Q: The target is a DUF551 domain-containing protein from Enterobacterales.

Target sequence: MNWIKTSKKMPPFGQAVLVVYGQHIQKITYEIIHCDNTNELRWFPHNNSDHDSADLETFDYWMPLSALPQPPEE

Starting nanobody, numbered sequentially: QVQLQQSGGGLVQAGGSLRLSCAASGRSFSIIYTGWFRQAPGKEREFVGGIDFGGGSTTYADSVRGRFTISRDDAKATVYLQMNSLKPEDTAVYYCATVASDGDGRPEDVTIIWGQGTQVTVSS

Computed backbone of the complex, before any changes:
């Protein structure tokens, strides 16, 4: 599985990824944005979600969308 | 057990359009995300774009932005890739891949399923 622990490695800024909250995969994709005014990183829902932004610690794991694992060879 | 069946594709002249389909079937599952990938001969598979199933947000690779559009039809459990303004460089086998869960949505219950591939050939 390509789940990456957020505390170990962060996704590139501005890239939409799948995230885990409370051991549940979220169906809304998120991205990390650097907030210049506060010099802080936050999770933002990708493209006009009804969901609020979240503290960096909110999502324990993420998965890149541009590199899904290929199926195993027979 | 989720299966993906791809359809569409074929030969088209440059400047033309094609629509690819990726239909999901099987026992109880929840689709989280579907991505489109392509692989040209002698090259590595590359990301084309994708769509999430919560908000319906789409993402596209720079090489296809503005020309390709991804949409979904939840009633048919089908995701589409509409390809417009096709170029010879778009020639590749196109694959859809789905991130699906058959349980409570836990990370360990996730399965990634790939479609069989659809050839797209764009002639000059």
């Amino acid at each position: 599985m390509n789940w990456i622990k957020t505390s170990k490695k962060m996704p590139p800024f501005g890239q939409a990824v799948l995230v885990v909250y409370g051991q549940h995969i979220q169906k809304i994709t998120y991205e990390i944005i650097h907030c210049d005014n506060t010099n802080e990183l936050r999770w933002f829902p990708h493209n006009n979600s009804d969901h609020d932004s979240a503290d960096l610690e909110t999502f324990d794991y993420w998965m890149p969308l541009s590199a899904l694992p290929q199926p195993p060879e027979e | 057990q989720v299966q993906l069946q791809q359809s569409g594709g074929g030969l088209v002249q440059a400047g033309g359009s094609l629509r690819l389909s990726c239909a999901a079937s099987g026992r109880s599952f929840s689709i989280i995300y579907t991505g489109w990938f392509r692989q040209a001969p002698g090259k590595e598979r590359e990301f084309v774009g994708g769509i999430d199933f919560g908000g319906g947000s789409t993402t596209y690779a720079d090489s296809v932005r503005g020309r390709f559009t991804i949409s979904r039809d939840d009633a048919k459990a089908t995701v589409y890739l509409q390809m417009n303004s096709l170029k010879p460089e778009d020639t590749a086998v196109y694959y859809c891949a789905t991130v699906a869960s058959d349980g409570d949505g836990r990370p360990e219950d996730v399965t990634i399923i790939w479609g069989q591939g659809t050839q797209v050939t764009v002639s000059s």

A: Every structure here, and every gain, loss or lack of change, is computed rather than measured.

Q: What does mutating the binder's Gly55 to Leu, in CDR2, do?

A: It gives a better predicted binder. Glycine only grazes the target's Lys27 and Ile28, whereas leucine rests against Ile28 and His51. The added nonpolar contact probably explains the gain, even though the binder's Arg45 loses contact with target Gln70. This variant becomes the baseline, the design that further mutations are made on and compared with.

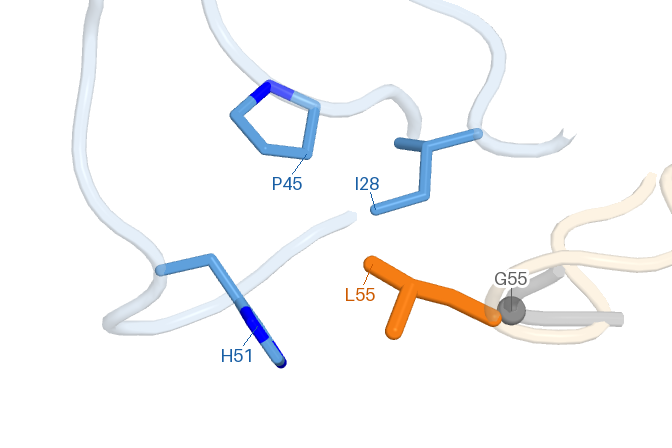
Gly55 to Leu, with the old residue in gray, the new one in orange, and target Ile28, Pro45 and His51 in blue. Here and below, any dashes link polar atoms that lie close in one sampled model; a bond that most other predictions lack is treated as absent in the text.

Q: What about its neighbor, Gly54 to Lys?

A: That variant scores below the baseline. Gly54 makes a backbone-to-backbone hydrogen bond with target Lys27. Lysine gives this up for contact with target Ile28, and the binder's Asp52 also loses its bond to the backbone of target Thr29. The side chain seems to unsettle the loop, so glycine stays.

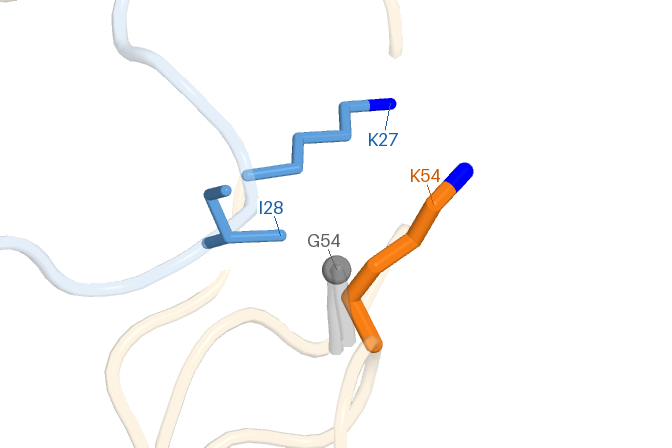
Gly54 to Lys, beside target Lys27 and Ile28.

Q: How does Ile112 to Val, in CDR3, fare?

A: It is expected to enhance affinity, and it is carried forward. Valine touches the same target residues as isoleucine: Met1, Leu68 and Pro69. Elsewhere, binder Thr59 now meets target Leu65, and binder Val99 meets target Met1. Trimming the side chain may let the surrounding surfaces settle closer together.

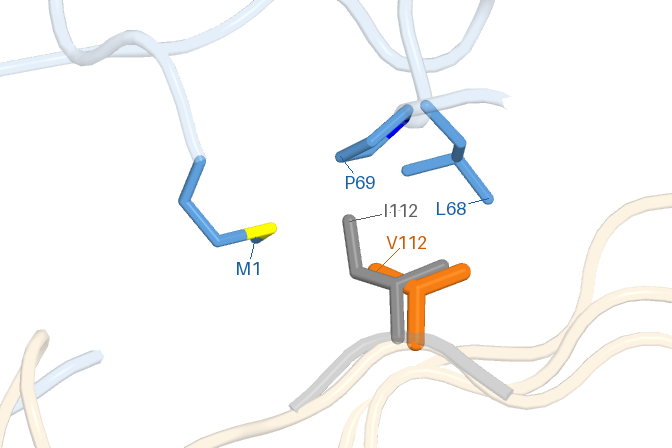
Ile112 to Val, with target Met1, Leu68 and Pro69.

Q: Back in CDR2, what happens with Leu55 to Ala?

A: The variant is a poorer predicted binder. In the current baseline, leucine lies against target Ile28 and Asn48, but alanine reaches only Asn48. The contact between binder Val99 and target Met1 also goes. Since leucine beats both glycine and alanine, reaching the hydrophobic Ile28 appears to matter, and Leu55 is kept.

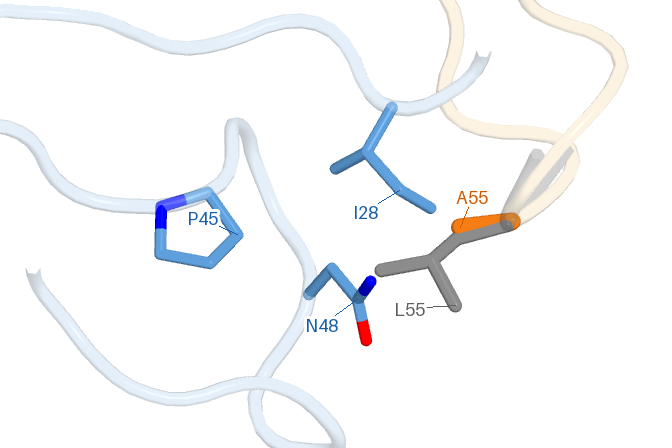
Leu55 to Ala, near target Ile28, Pro45 and Asn48.

Q: And Val112 to Leu, in CDR3?

A: This scores below the baseline, so valine remains. Leucine still meets target Met1, Leu68 and Pro69, but the binder's Tyr33 and Val99 lose target Leu68, and its Thr59 lets go of target Leu65. Valine outperforms both larger residues, which suggests that extra bulk here holds other binder residues away from the hydrophobic patch.

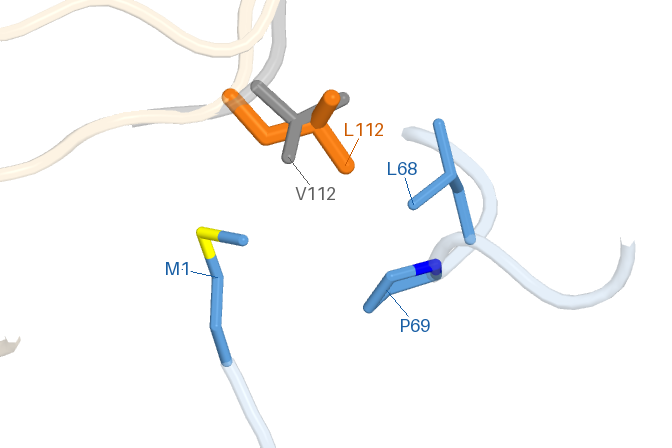
Val112 to Leu, alongside target Met1, Leu68 and Pro69.

Q: What is the effect of Gly105 to Trp, also in CDR3?

A: It is expected to reduce affinity and is dropped. The backbone hydrogen bond with target Ile25 survives, and tryptophan adds contacts with target His24 and Lys27. However, Lys27 loses its hydrogen bond with binder Ser30 and its contact with binder Ile32, while binder Val99 parts from target Met1. The large ring plausibly competes with CDR1 for Lys27.

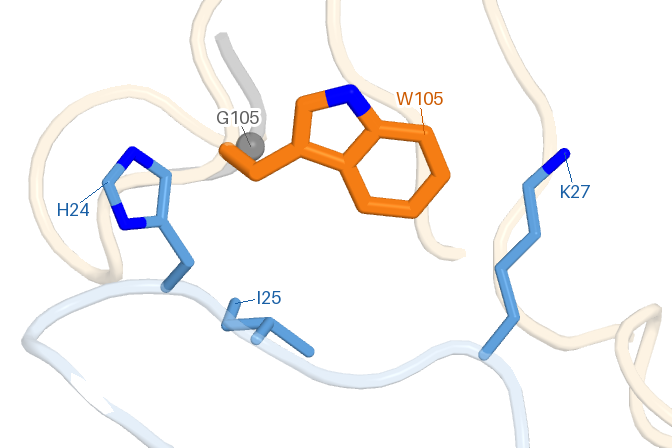
Gly105 to Trp, with target His24, Ile25 and Lys27.

Q: How about Gly54 to Pro, in CDR2?

A: That is a far poorer predicted binder. The model finds no reliable placement on the target, so there are no new contacts to interpret. Proline restricts the backbone and lacks an amide hydrogen, and either property could disrupt the backbone pairing that glycine makes with target Lys27.

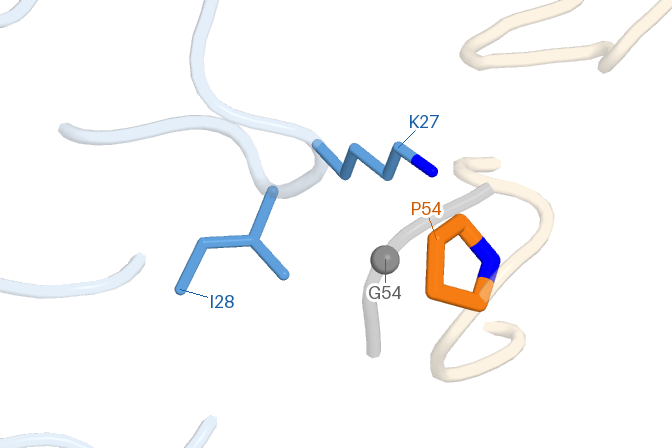
Gly54 to Pro, shown with target Lys27 and Ile28.

Q: And Gly54 to Leu?

A: It scores far below the baseline. Leucine keeps the backbone bond with target Lys27 and adds packing against Lys27 and Ile28, while only the contact between binder Val99 and target Met1 is lost. These contacts do not explain so large a drop. Strain in the loop is one possibility.

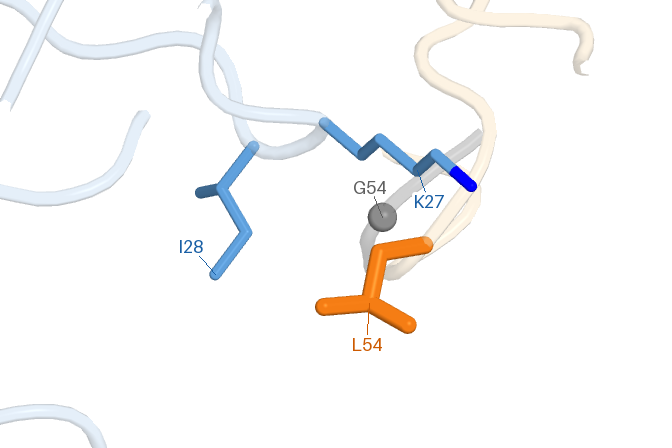
Gly54 to Leu, next to target Lys27 and Ile28.

Q: What does Gly54 to Ser do?

A: It is expected to reduce affinity sharply, so glycine stays. Serine touches target Lys27 but lacks the backbone bond to it, and the binder's Ser30 and Ile32 lose their hold on Lys27 too. Target Leu18 shifts from binder Tyr33 to binder Ile32 and Val99. Even a small side chain here seems to disturb the interface beyond its own loop.

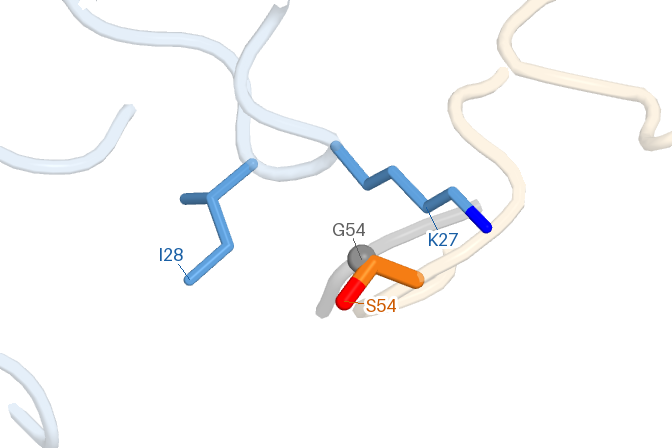
Gly54 to Ser, with target Lys27 and Ile28.

Q: In CDR3, what comes of Pro107 to Leu?

A: This variant scores above the baseline and replaces it. Proline sits against target Trp3, Val20 and Ile25. Leucine keeps Trp3 and Val20 and forms a backbone-to-backbone hydrogen bond with target Gln23. Nearby, binder Arg106 gains contact with target His24, while binder Asp104 loses its backbone bond to that histidine. A likely reason for the gain is that leucine supplies the amide hydrogen that proline lacks while remaining hydrophobic.

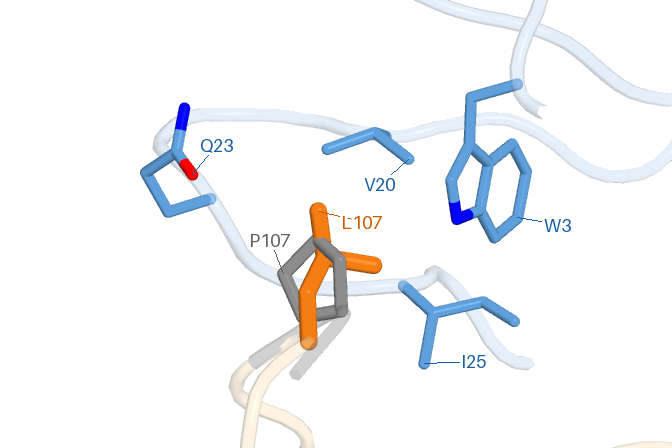
Pro107 to Leu, among target Trp3, Val20, Gln23 and Ile25.

Q: What about Ser57 to Ala, in CDR2?

A: It scores about level with the baseline, which keeps serine. Both residues lie against target His46, but alanine cannot make serine's hydrogen bond to the His46 backbone. That bond apparently adds little, perhaps because water can satisfy the same groups.

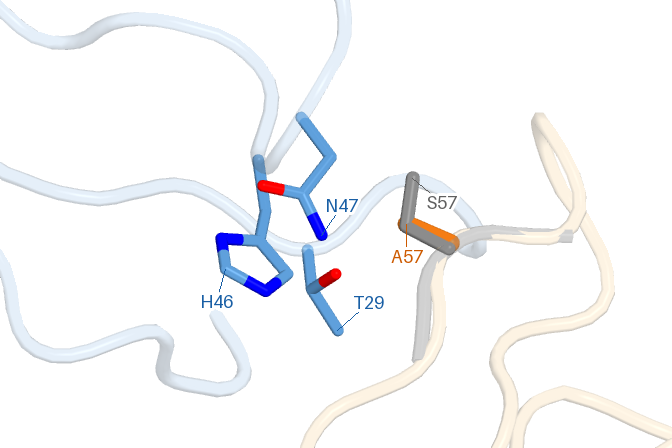
Ser57 to Ala, near target Thr29, His46 and Asn47.

Q: How does Gly105 to Ser, in CDR3, compare?

A: Predicted affinity is essentially unchanged, and the mutation is not adopted. The backbone bond with target Ile25 persists, though binder Leu107 slips off target Val20. This position evidently accepts a small side chain more readily than a bulky tryptophan.

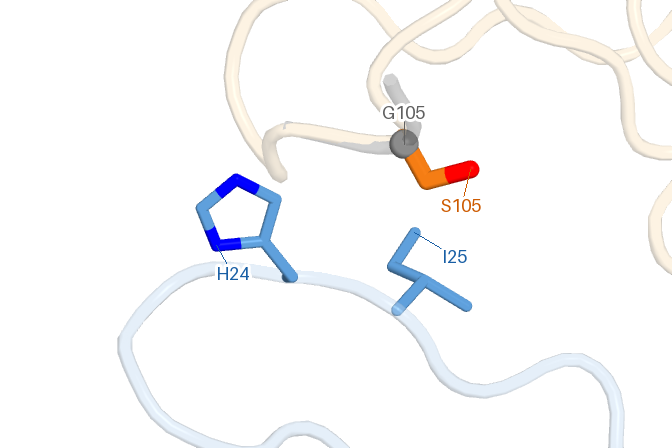
Gly105 to Ser, beside target His24 and Ile25.

Q: What happens in CDR1 with Ile31 to Leu?

A: The variant is a comparable predicted binder, so isoleucine stays. Either residue only brushes target Lys27, which probably leaves little for a change in branching to affect.

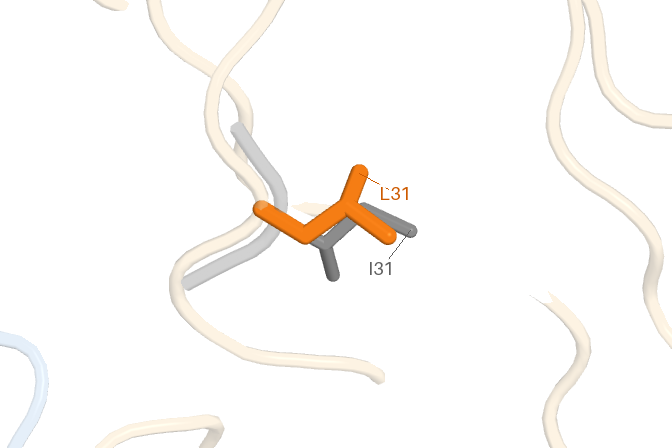
Ile31 to Leu, with no target residue close enough to be drawn.

Q: And Gly54 to Ala, in CDR2?

A: This is a much poorer predicted binder. Alanine touches target Lys27, but the backbone hydrogen bond is gone. Lysine, proline, leucine, serine and alanine all fall short of glycine, and leucine does so with that bond intact. The position may therefore need a backbone shape or a close fit that only glycine readily allows.

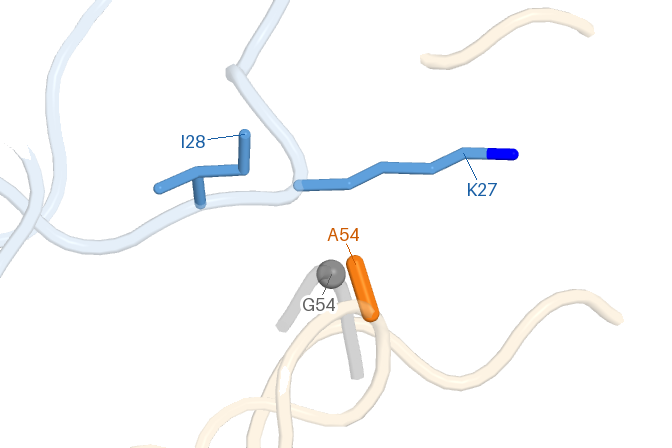
Gly54 to Ala, alongside target Lys27 and Ile28.

Q: What does Asp102 to Gly, in CDR3, do?

A: It is expected to leave affinity about the same, and aspartate is retained. Neither residue makes lasting contact with the target, which fits the indifference to losing the side chain and its charge.

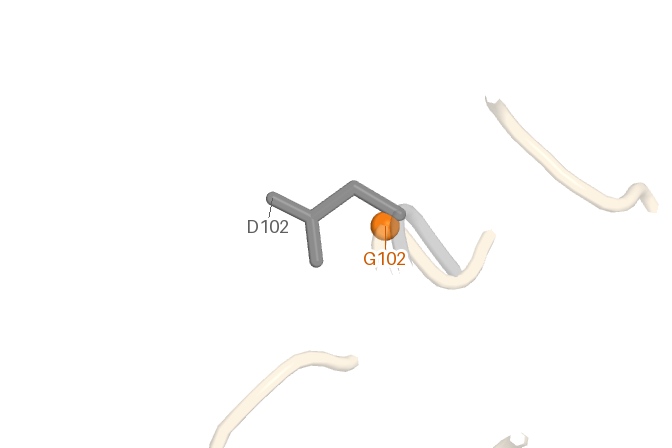
Asp102 to Gly, with no target residue near enough to show.

Q: How does Thr59 to Ile, in CDR2, turn out?

A: It scores below the baseline. Threonine hydrogen bonds to target His46 and leans on target Leu65. Isoleucine touches both but has no hydroxyl for the bond. Binder Tyr33 gains a hydrogen bond to the backbone of target Leu65, which apparently does not make up the difference.

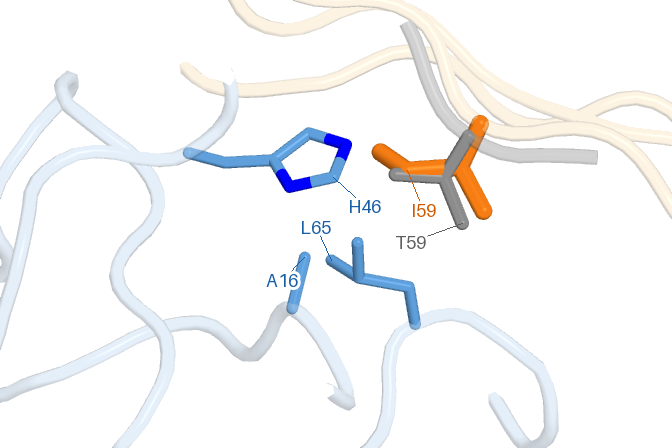
Thr59 to Ile, with target Ala16, His46 and Leu65.

Q: And Thr59 to Lys?

A: That is also expected to reduce affinity, so threonine stays. Lysine keeps the contact with target Leu65 but loses the bond to target His46. A hydrophobic and a charged replacement share this loss, suggesting that threonine's short polar side chain is what suits the site.

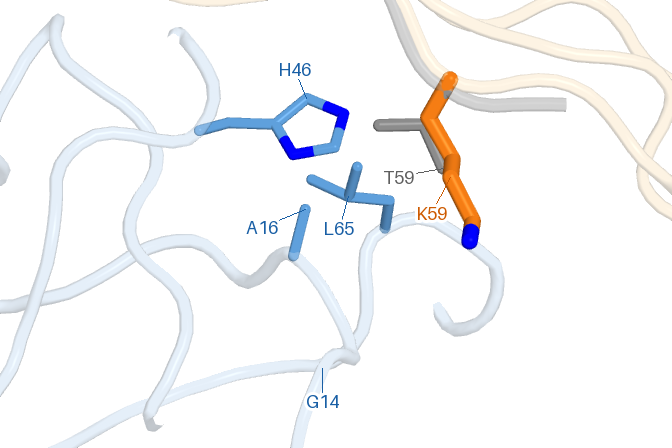
Thr59 to Lys, near target Gly14, Ala16, His46 and Leu65.

Q: What about Leu107 to Met, in CDR3?

A: It scores on a par with the baseline, which keeps leucine. Methionine preserves the contacts with target Trp3 and Val20 and the backbone bond with Gln23. It adds packing against target Gln23 and Tyr61, and binder Val110 reaches target Met1. The extra contacts bring no clear gain, so what the two residues share is probably what matters.

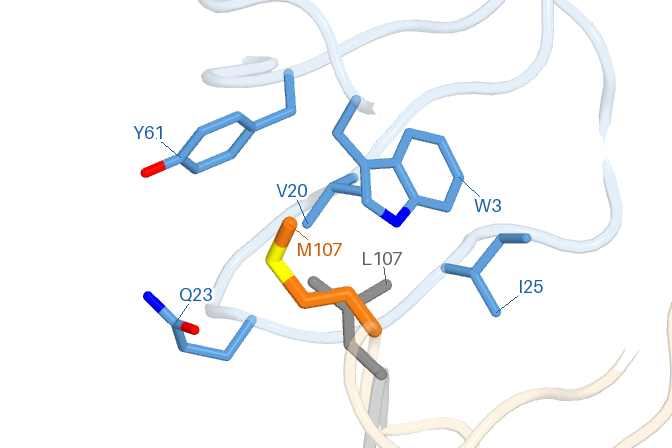
Leu107 to Met, among target Trp3, Val20, Gln23, Ile25 and Tyr61.

Q: Which design is best overall?

A: The one carrying Gly55 to Leu, Ile112 to Val and Pro107 to Leu. It is a far better predicted binder than the starting nanobody, and its interface is modelled with confidence.

Final sequence: QVQLQQSGGGLVQAGGSLRLSCAASGRSFSIIYTGWFRQAPGKEREFVGGIDFGLGSTTYADSVRGRFTISRDDAKATVYLQMNSLKPEDTAVYYCATVASDGDGRLEDVTVIWGQGTQVTVSS

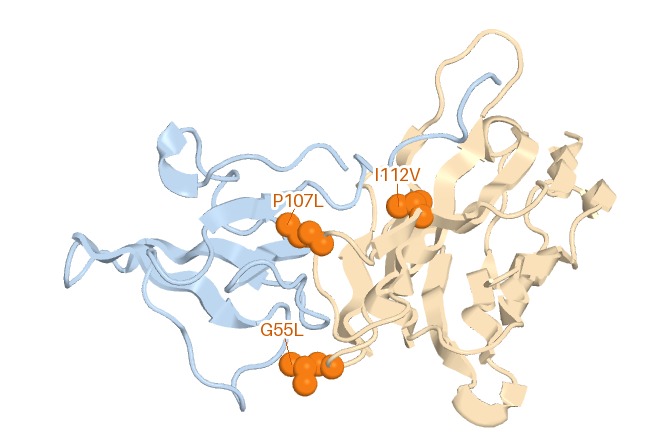
The final complex, with the target in pale blue, the binder in pale orange, and the side chains that differ from the start as orange spheres.

Q: What does this target want from a binder?

A: The predictions favor backbone pairing supported by well-sized hydrophobic side chains. The binder's Gly54, Gly105 and Leu107 bond with the backbones of target Lys27, Ile25 and Gln23, respectively. Position 54 calls for glycine, 105 for something small, and 107 for a hydrophobic residue with a free backbone amide, such as leucine or methionine. Leucine is favored at 55 to reach target Ile28, compact valine at 112 against target Met1, Leu68 and Pro69, and threonine at 59 to bond with target His46.

The binder's aromatic Tyr33, Phe37, Phe47 and Trp114 cover the target's stretch from Leu65 to Pro71, and its Ser30 and Asp52 bond with target Lys27 and Thr29, although no variant tests these positions directly. The substitutions at binder positions 31, 57 and 102 make little difference.

The predictions disfavor replacing the binder's Gly54, shortening Leu55, enlarging Val112, placing a large ring at 105 or removing the hydroxyl at 59. An added contact is no guarantee of a gain, especially when neighboring residues lose theirs.